# Designing a minibinder against an actinomycete ferredoxin

The target is a ferredoxin from Actinomycetes.

Target sequence: MAFFIAEPCTDIKDMSCVEECPVDCIYEGDRKLYINPVECIDCGACEPVCPVEAITTDRGATPEMASHKPDNARFFYERLPGRDEPLGNPGGAERIGPIGVDTPVISALPRVASTATQGTQVTTEQETR

Starting binder: PSATQRRKQRRWLLKHLAEARNDGEARRDILEYIARLDRLGDSDEELLELGREAAEMLEYNRARANQ

Here is the predicted structure of the unmutated complex.
Amino acid sequence: MAFFIAEPCTDIKDMSCVEECPVDCIYEGDRKLYINPVECIDCGACEPVCPVEAITTDRGATPEMASHKPDNARFFYERLPGRDEPLGNPGGAERIGPIGVDTPVISALPRVASTATQGTQVTTEQETR
Amino acid sequence: PSATQRRKQRRWLLKHLAEARNDGEARRDILEYIARLDRLGDSDEELLELGREAAEMLEYNRARANQ
């Protein structure tokens, strides 16, 4: 089962996972990194080095993280904003360099996301107490 | 390019070799893959395929060691 990168990577892009991927299948969008699900060899080397714990598989994903699996795939197989063709399977991230755009889902996220990840966005304003 | 994948795959295999210090079968298999990697040409496709084979070998050895 392929690994994917969930929302906590957004606006962080630590890049440690890129250095650990033995097949160089982690690609750089504008705000987030994306794992190519066809090129991924399921080795798991990227998961423990992510400082925001954004990388997982189906088994490890919370429900909120799980919605990002199809979004990682869309980065490669649907047309991205401003591009005429899907990226497909480029065969290595370093050669093609930063893609410079994100999927619509990631692009729509608030620009200054808190370090609290998905599911703990405290925008209640009701502040309470 | 191919040089980046080769470097990253080699580092990955060396990390697994260090983790397998008490498993001679796993160590022999890992060393064989490192040798194959070092002899492989600059084909991105062949490097990816070797990486897939190595990942399967590592999973097999992990499952065996847990039995």
């Amino acid at each position: 089962m392929a690994f994917f990168i969930a929302e906590p990577c957004t606006d962080i892009k630590d890049m440690s996972c890129v250095e650990e991927c033995p097949v160089d299948c982690i690609y750089e969008g504008d705000r987030k990194l994306y794992i190519n699900p066809v090129e991924c060899i399921d080795c798991g080397a990227c998961e423990p080095v992510c400082p925001v714990e954004a990388i997982t598989t189906d088994r490890g994903a919370t429900p909120e993280m799980a919605s990002h699996k199809p979004d990682n795939a869309r980065f490669f197989y649907e047309r991205l904003p401003g591009r005429d063709e899907p990226l497909g399977n480029p065969g290595g991230a370093e050669r093609i360099g930063p893609i410079g755009v994100d999927t619509p889902v990631i692009s729509a996220l608030p620009r200054v996301a808190s370090t609290a990840t998905q599911g703990t966005q405290v925008t209640t304003e009701q502040e309470t107490r | 390019p191919s040089a980046t994948q080769r470097r990253k795959q080699r580092r990955w295999l060396l990390k697994h070799l260090a983790e397998a210090r008490n498993d001679g079968e796993a160590r022999r298999d890992i060393l064989e893959y490192i040798a194959r990697l070092d002899r492989l040409g600059d084909s991105d496709e062949e490097l990816l395929e070797l990486g897939r084979e190595a990942a399967e070998m590592l999973e097999y050895n992990r499952a065996r060691a847990n039995q």

All structures and binding effects described here are computed, and none has been measured.

## Contacts around the target's Ile41 and Glu94

Trial 1 is Arg52Tyr, in binder helix 3. Arg52 hydrogen-bonds to the backbone of the target's Val38 and rests against its Ile41. Next to the running best, still the starting design, the variant is predicted to bind worse. It has no reliable placement, perhaps because a rigid ring cannot copy arginine's flexible reach.

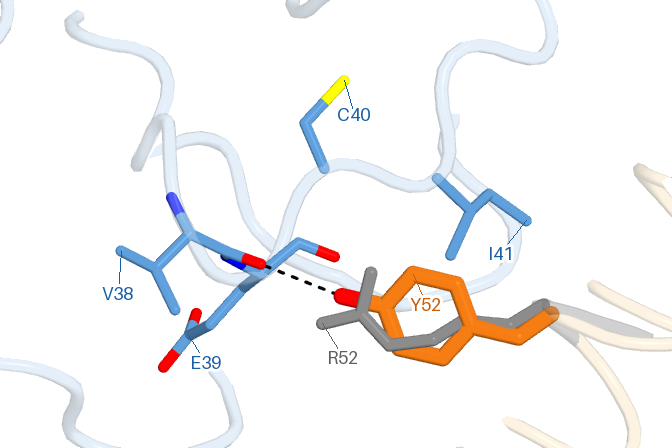
Arg52Tyr near target Val38 and Ile41, with the old side chain gray, the new one orange and target residues blue. Only one of the repeated predictions is pictured each time, with dashes for its possible hydrogen bonds; the description keeps to bonds found in a majority of the models.

Trial 2, Thr4Arg, changes a helix 1 residue that touches and hydrogen-bonds to the target's Glu94. The sequence containing it is expected to bind more loosely, and its position on the target is uncertain. Arginine beside glutamate sounds attractive, but a short hydroxyl-bearing side chain may fit this spacing better.

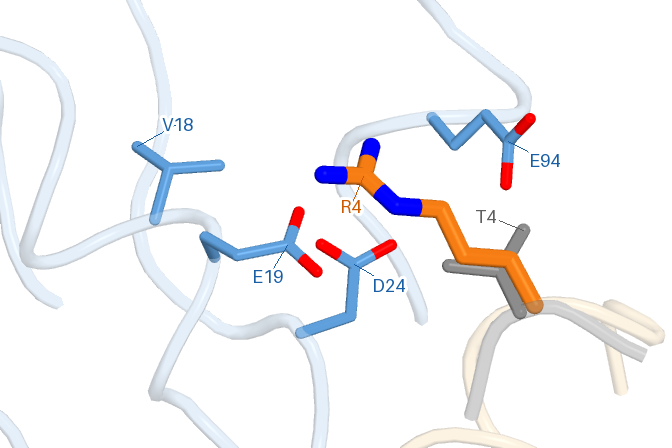
Thr4Arg with target Glu19, Asp24 and Glu94.

Trial 3 is Trp12Met. This helix 1 tryptophan lies against the target's Pro22, Ile41 and Cys43. What the mutation does, basically, is reduce predicted binding. No dependable pose emerges, and methionine probably covers too little of that nonpolar patch.

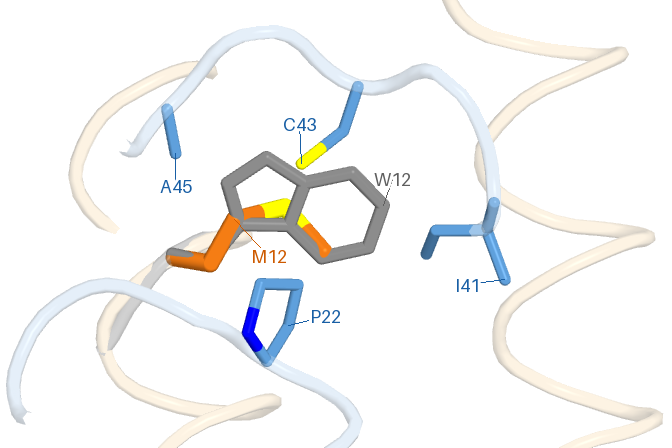
Trp12Met, overlaid on the earlier design's pose, with target Pro22, Ile41 and Cys43.

Trial 4 replaces the same ring with a branched side chain, Trp12Ile. This variant is a weaker predicted binder than the running best, again without a trustworthy pose. Being hydrophobic is apparently not enough, and the broad, flat shape of tryptophan may matter.

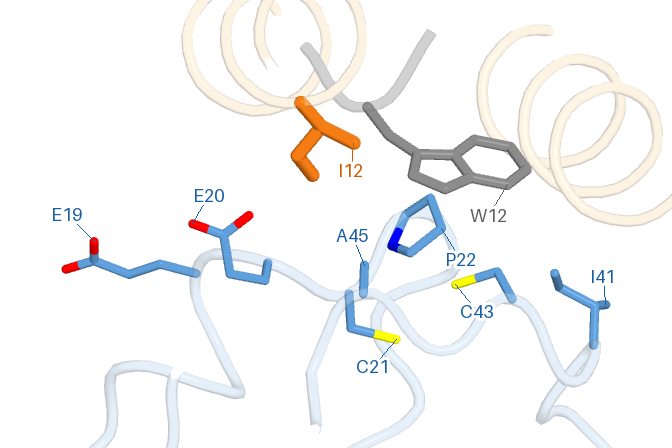
Trp12Ile with target Pro22, Ile41 and Cys43.

## Beside the target's Glu19 and Glu39

Trial 5, Arg7Val, removes a helix 1 residue that forms a salt bridge with the target's Glu19. Next to the running best, the variant is modelled to bind about equally well, so it is not kept. Val7 makes no lasting target contact, and the binder's Arg11 also loses its salt bridge to target Glu20. These pairs may contribute little, as is common when water competes for charged groups.

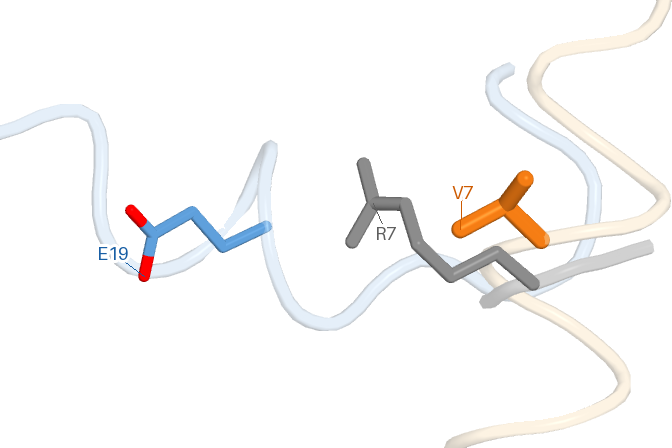
Arg7Val beside target Glu19.

Trial 6 is Leu48Tyr, where the helix 3 leucine sits against the target's Val23 and Glu39. The sequence is predicted to bind about as tightly as before, and Leu48 stays. Tyrosine keeps that packing and hydrogen-bonds to the Glu39 backbone, while binder Gln9 gains a hydrogen bond to the backbone of target Pro22. However, binder Gln5 loses its bond to target Gly91, and binder Lys8 comes off Pro22. The gains and losses plausibly cancel.

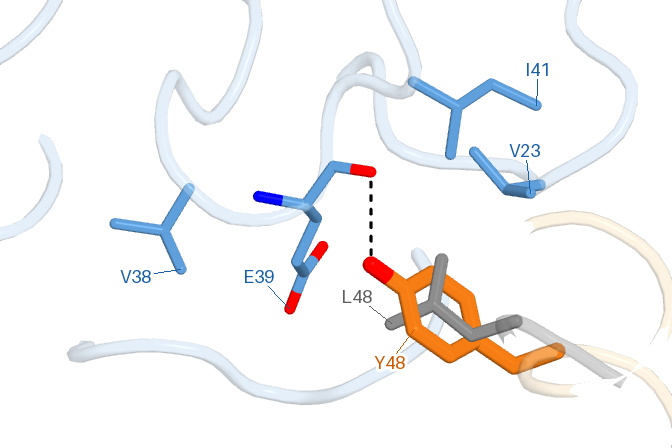
Leu48Tyr with target Val23 and Glu39.

## The surface around the target's Ile41 and Cys43

Trial 7 is Ala55Gly, at a helix 3 alanine that packs against the target's Ile41. Its computed effect is to reduce binding, and the binder cannot be placed with confidence. Glycine removes the contacting methyl group and tends to destabilize helices, either of which could be responsible.

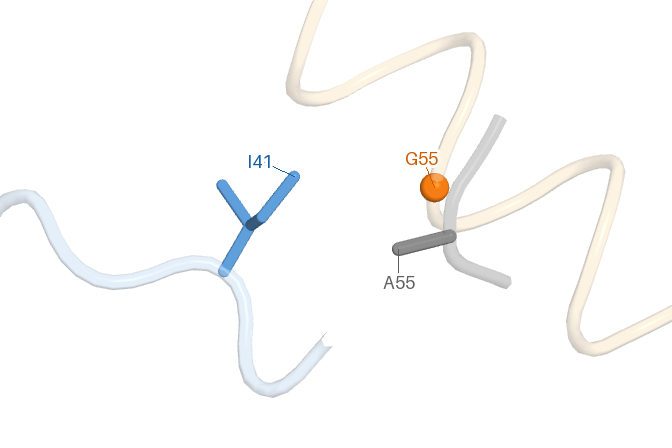
Ala55Gly beside target Ile41.

Trial 8, Gly51Ile, adds a side chain where helix 3 only grazes the target's Ile41. The variant is a weaker predicted binder than the running best and has no settled pose. The helix may pass too close to the target to accommodate isoleucine.

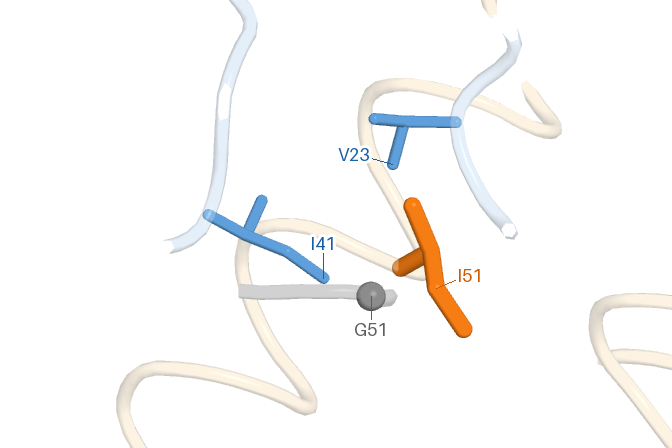
Gly51Ile with target Val23 and Ile41.

Trial 9 puts leucine at the same lightly touching position, Gly51Leu. Next to the running best, it is predicted to bind worse, with its placement also unresolved. Leucine suits helices better than isoleucine does, so the shared problem is more likely bulk.

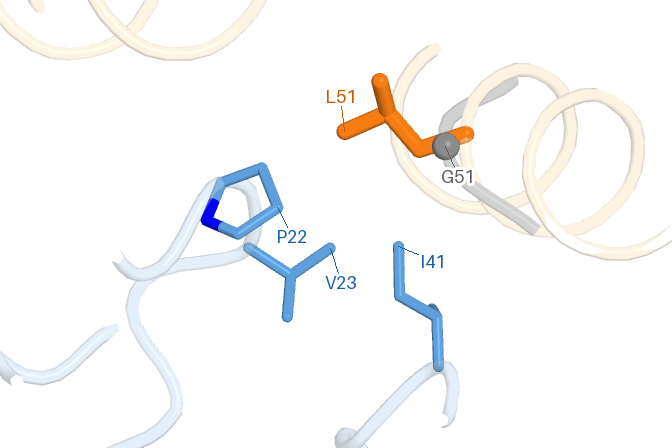
Gly51Leu with target Pro22, Val23 and Ile41.

Trial 10, Arg52Pro, returns to the arginine that contacts the target's Val38 backbone and Ile41. The sequence is expected to bind more loosely, and no convincing complex is found. Like tyrosine, proline probably cannot reproduce those contacts, and it may also distort helix 3.

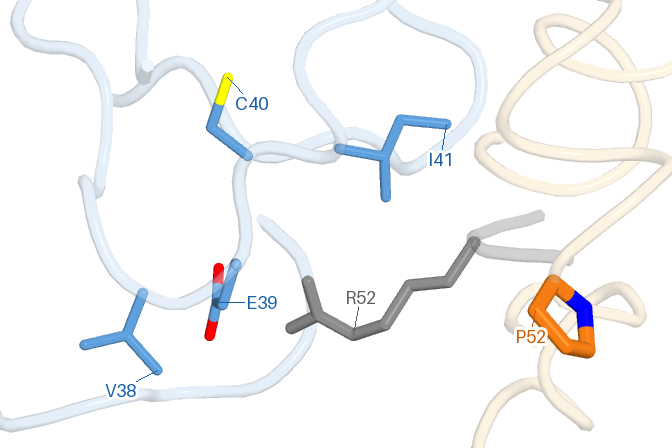
Arg52Pro, overlaid on the earlier design's pose, with target Val38 and Ile41.

Trial 11 is Trp12Arg, at the ring covering the target's Pro22, Ile41 and Cys43. What this does is lower predicted binding, leaving the pose in doubt. Although the target is acidic, this patch is nonpolar, and arginine, like methionine and isoleucine, presumably fits it less well than tryptophan.

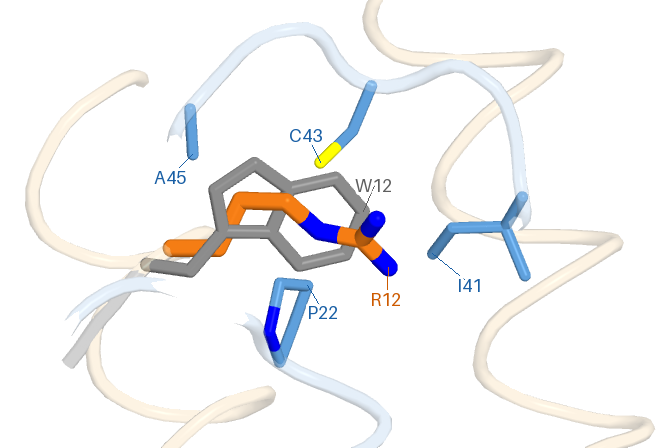
Trp12Arg, overlaid on the earlier design's pose, with target Pro22, Ile41 and Cys43.

Trial 12, Ala55Asn, puts an amide in place of the methyl group touching the target's Ile41. The variant is a stronger predicted binder than the running best and takes its place. Asn55 hydrogen-bonds to the Ile41 backbone and packs against target Cys43. Loops often leave backbone groups available, and asparagine seems to have the length and polarity to reach them here.

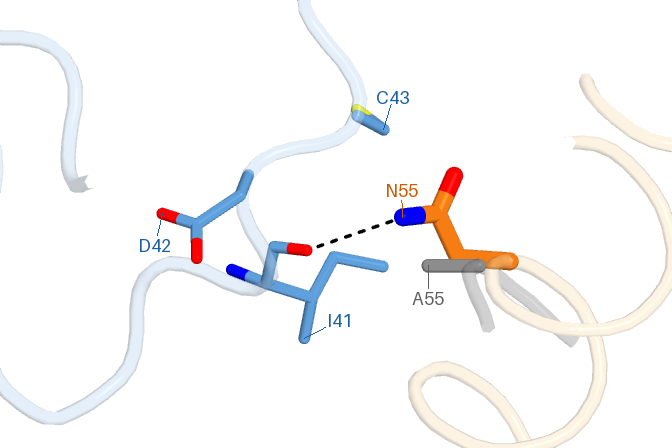
Ala55Asn with target Ile41, Asp42 and Cys43.

Trial 13 is Asn55Phe, replacing that amide and its contacts with the target's Ile41 and Cys43. Next to the new running best, the variant is modelled to bind worse, so Asn55 stays. The ring lies against target Ile41, Asp42 and Cys43 but cannot make the hydrogen bond. Binder Arg11 also trades its salt bridge with target Glu20 for packing on Glu19. Together with the glycine and alanine results, this suggests that a well-placed polar group matters more here than size.

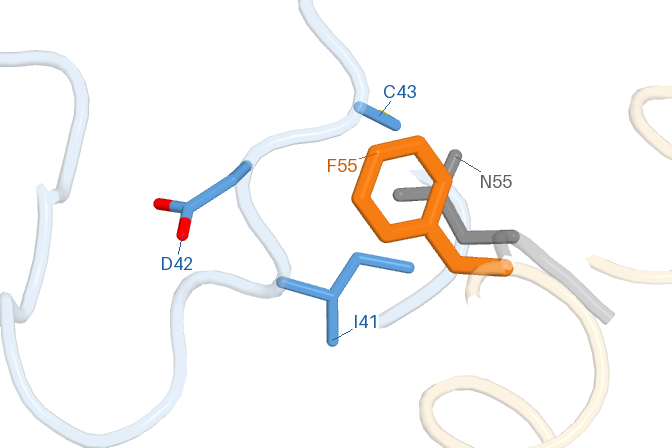
Asn55Phe with target Ile41, Asp42 and Cys43.

## The target's loop from Pro22 to Asp24

Trial 14, Gln9Met, changes a helix 1 residue resting on the target's Pro22. The sequence containing it is predicted to bind far more tightly and becomes the running best. Met9 still packs on Pro22, and their backbones now share a hydrogen bond, while binder Gln5 stops packing on target Val23. Methionine's nonpolar chain probably suits the proline ring and lets the helix settle closer, though the contacts do not fully explain so large a gain.

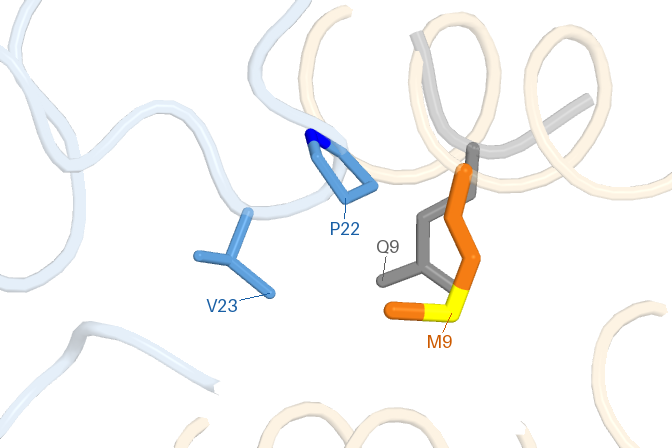
Gln9Met with target Pro22 and Val23.

Trial 15 is Gln5Asp. In the running best, this helix 1 glutamine hydrogen-bonds to the backbones of the target's Val23 and Gly91. The mutation sharply reduces predicted binding and is dropped. Asp5 loses those bonds and puts a negative charge near the target's Asp24, so repulsion likely compounds the loss.

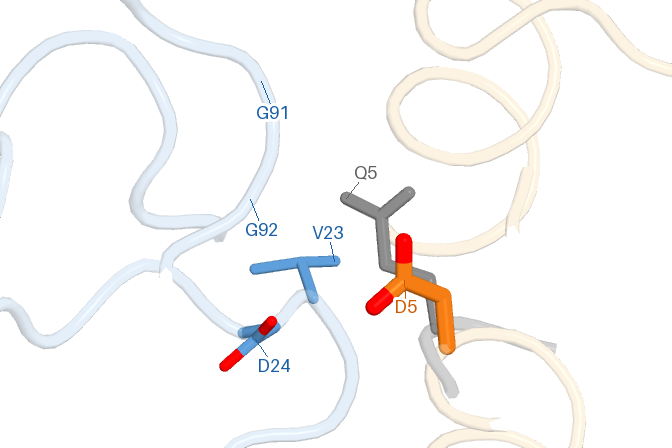
Gln5Asp with target Val23, Asp24 and Gly91.

Trial 16, Leu47Phe, changes a helix 3 residue with no consistent target contact. The variant is a stronger predicted binder than the running best and is kept. Phe47 reaches the target's Val23, and this added hydrophobic contact is the likely benefit. Binder Arg7 loses its salt bridge to target Glu19, which trial 5 already suggests is dispensable.

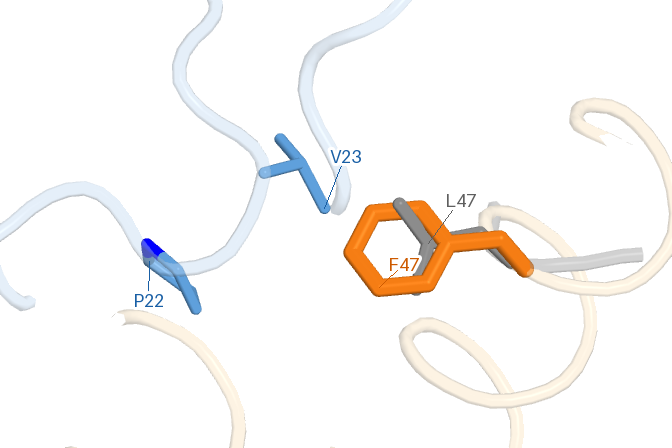
Leu47Phe with target Pro22 and Val23.

## The interface as a whole

The overall best design carries Gln9Met, Leu47Phe and Ala55Asn. It is predicted to bind far better than the starting design, with a confidently modelled interface.

Final binder: PSATQRRKMRRWLLKHLAEARNDGEARRDILEYIARLDRLGDSDEEFLELGREANEMLEYNRARANQ

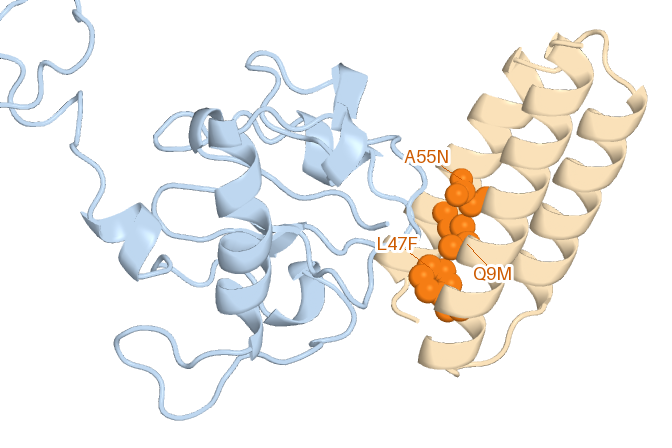
The final complex, with the target pale blue, the binder pale orange and the side chains that differ from the start as orange spheres.

The predictions favor nonpolar cover for the target's Pro22, Val23, Ile41 and Cys43. On the binder, that means tryptophan at 12, methionine at 9, phenylalanine at 47, and leucine or tyrosine at 48.

They also favor polar side chains with suitable reach. Binder Gln5 bonds to the backbones of target Val23 and Gly91, Arg52 to that of Val38, and Asn55 to those of Ile41 and, in the final model, Asp42. Binder Thr4 pairs with target Glu94.

Salt bridges link binder Lys8 to target Asp24, binder Arg11 and Lys15 to target Glu20, and binder Asp44 to target Arg95. Those binder positions are never mutated, so their importance is untested, while Arg7 appears optional.

The predictions argue against negative charge at binder position 5, bulk at 51, glycine or phenylalanine at 55, and tyrosine or proline at 52. They also discourage giving up Trp12 or Thr4 for arginine simply because the target is acidic.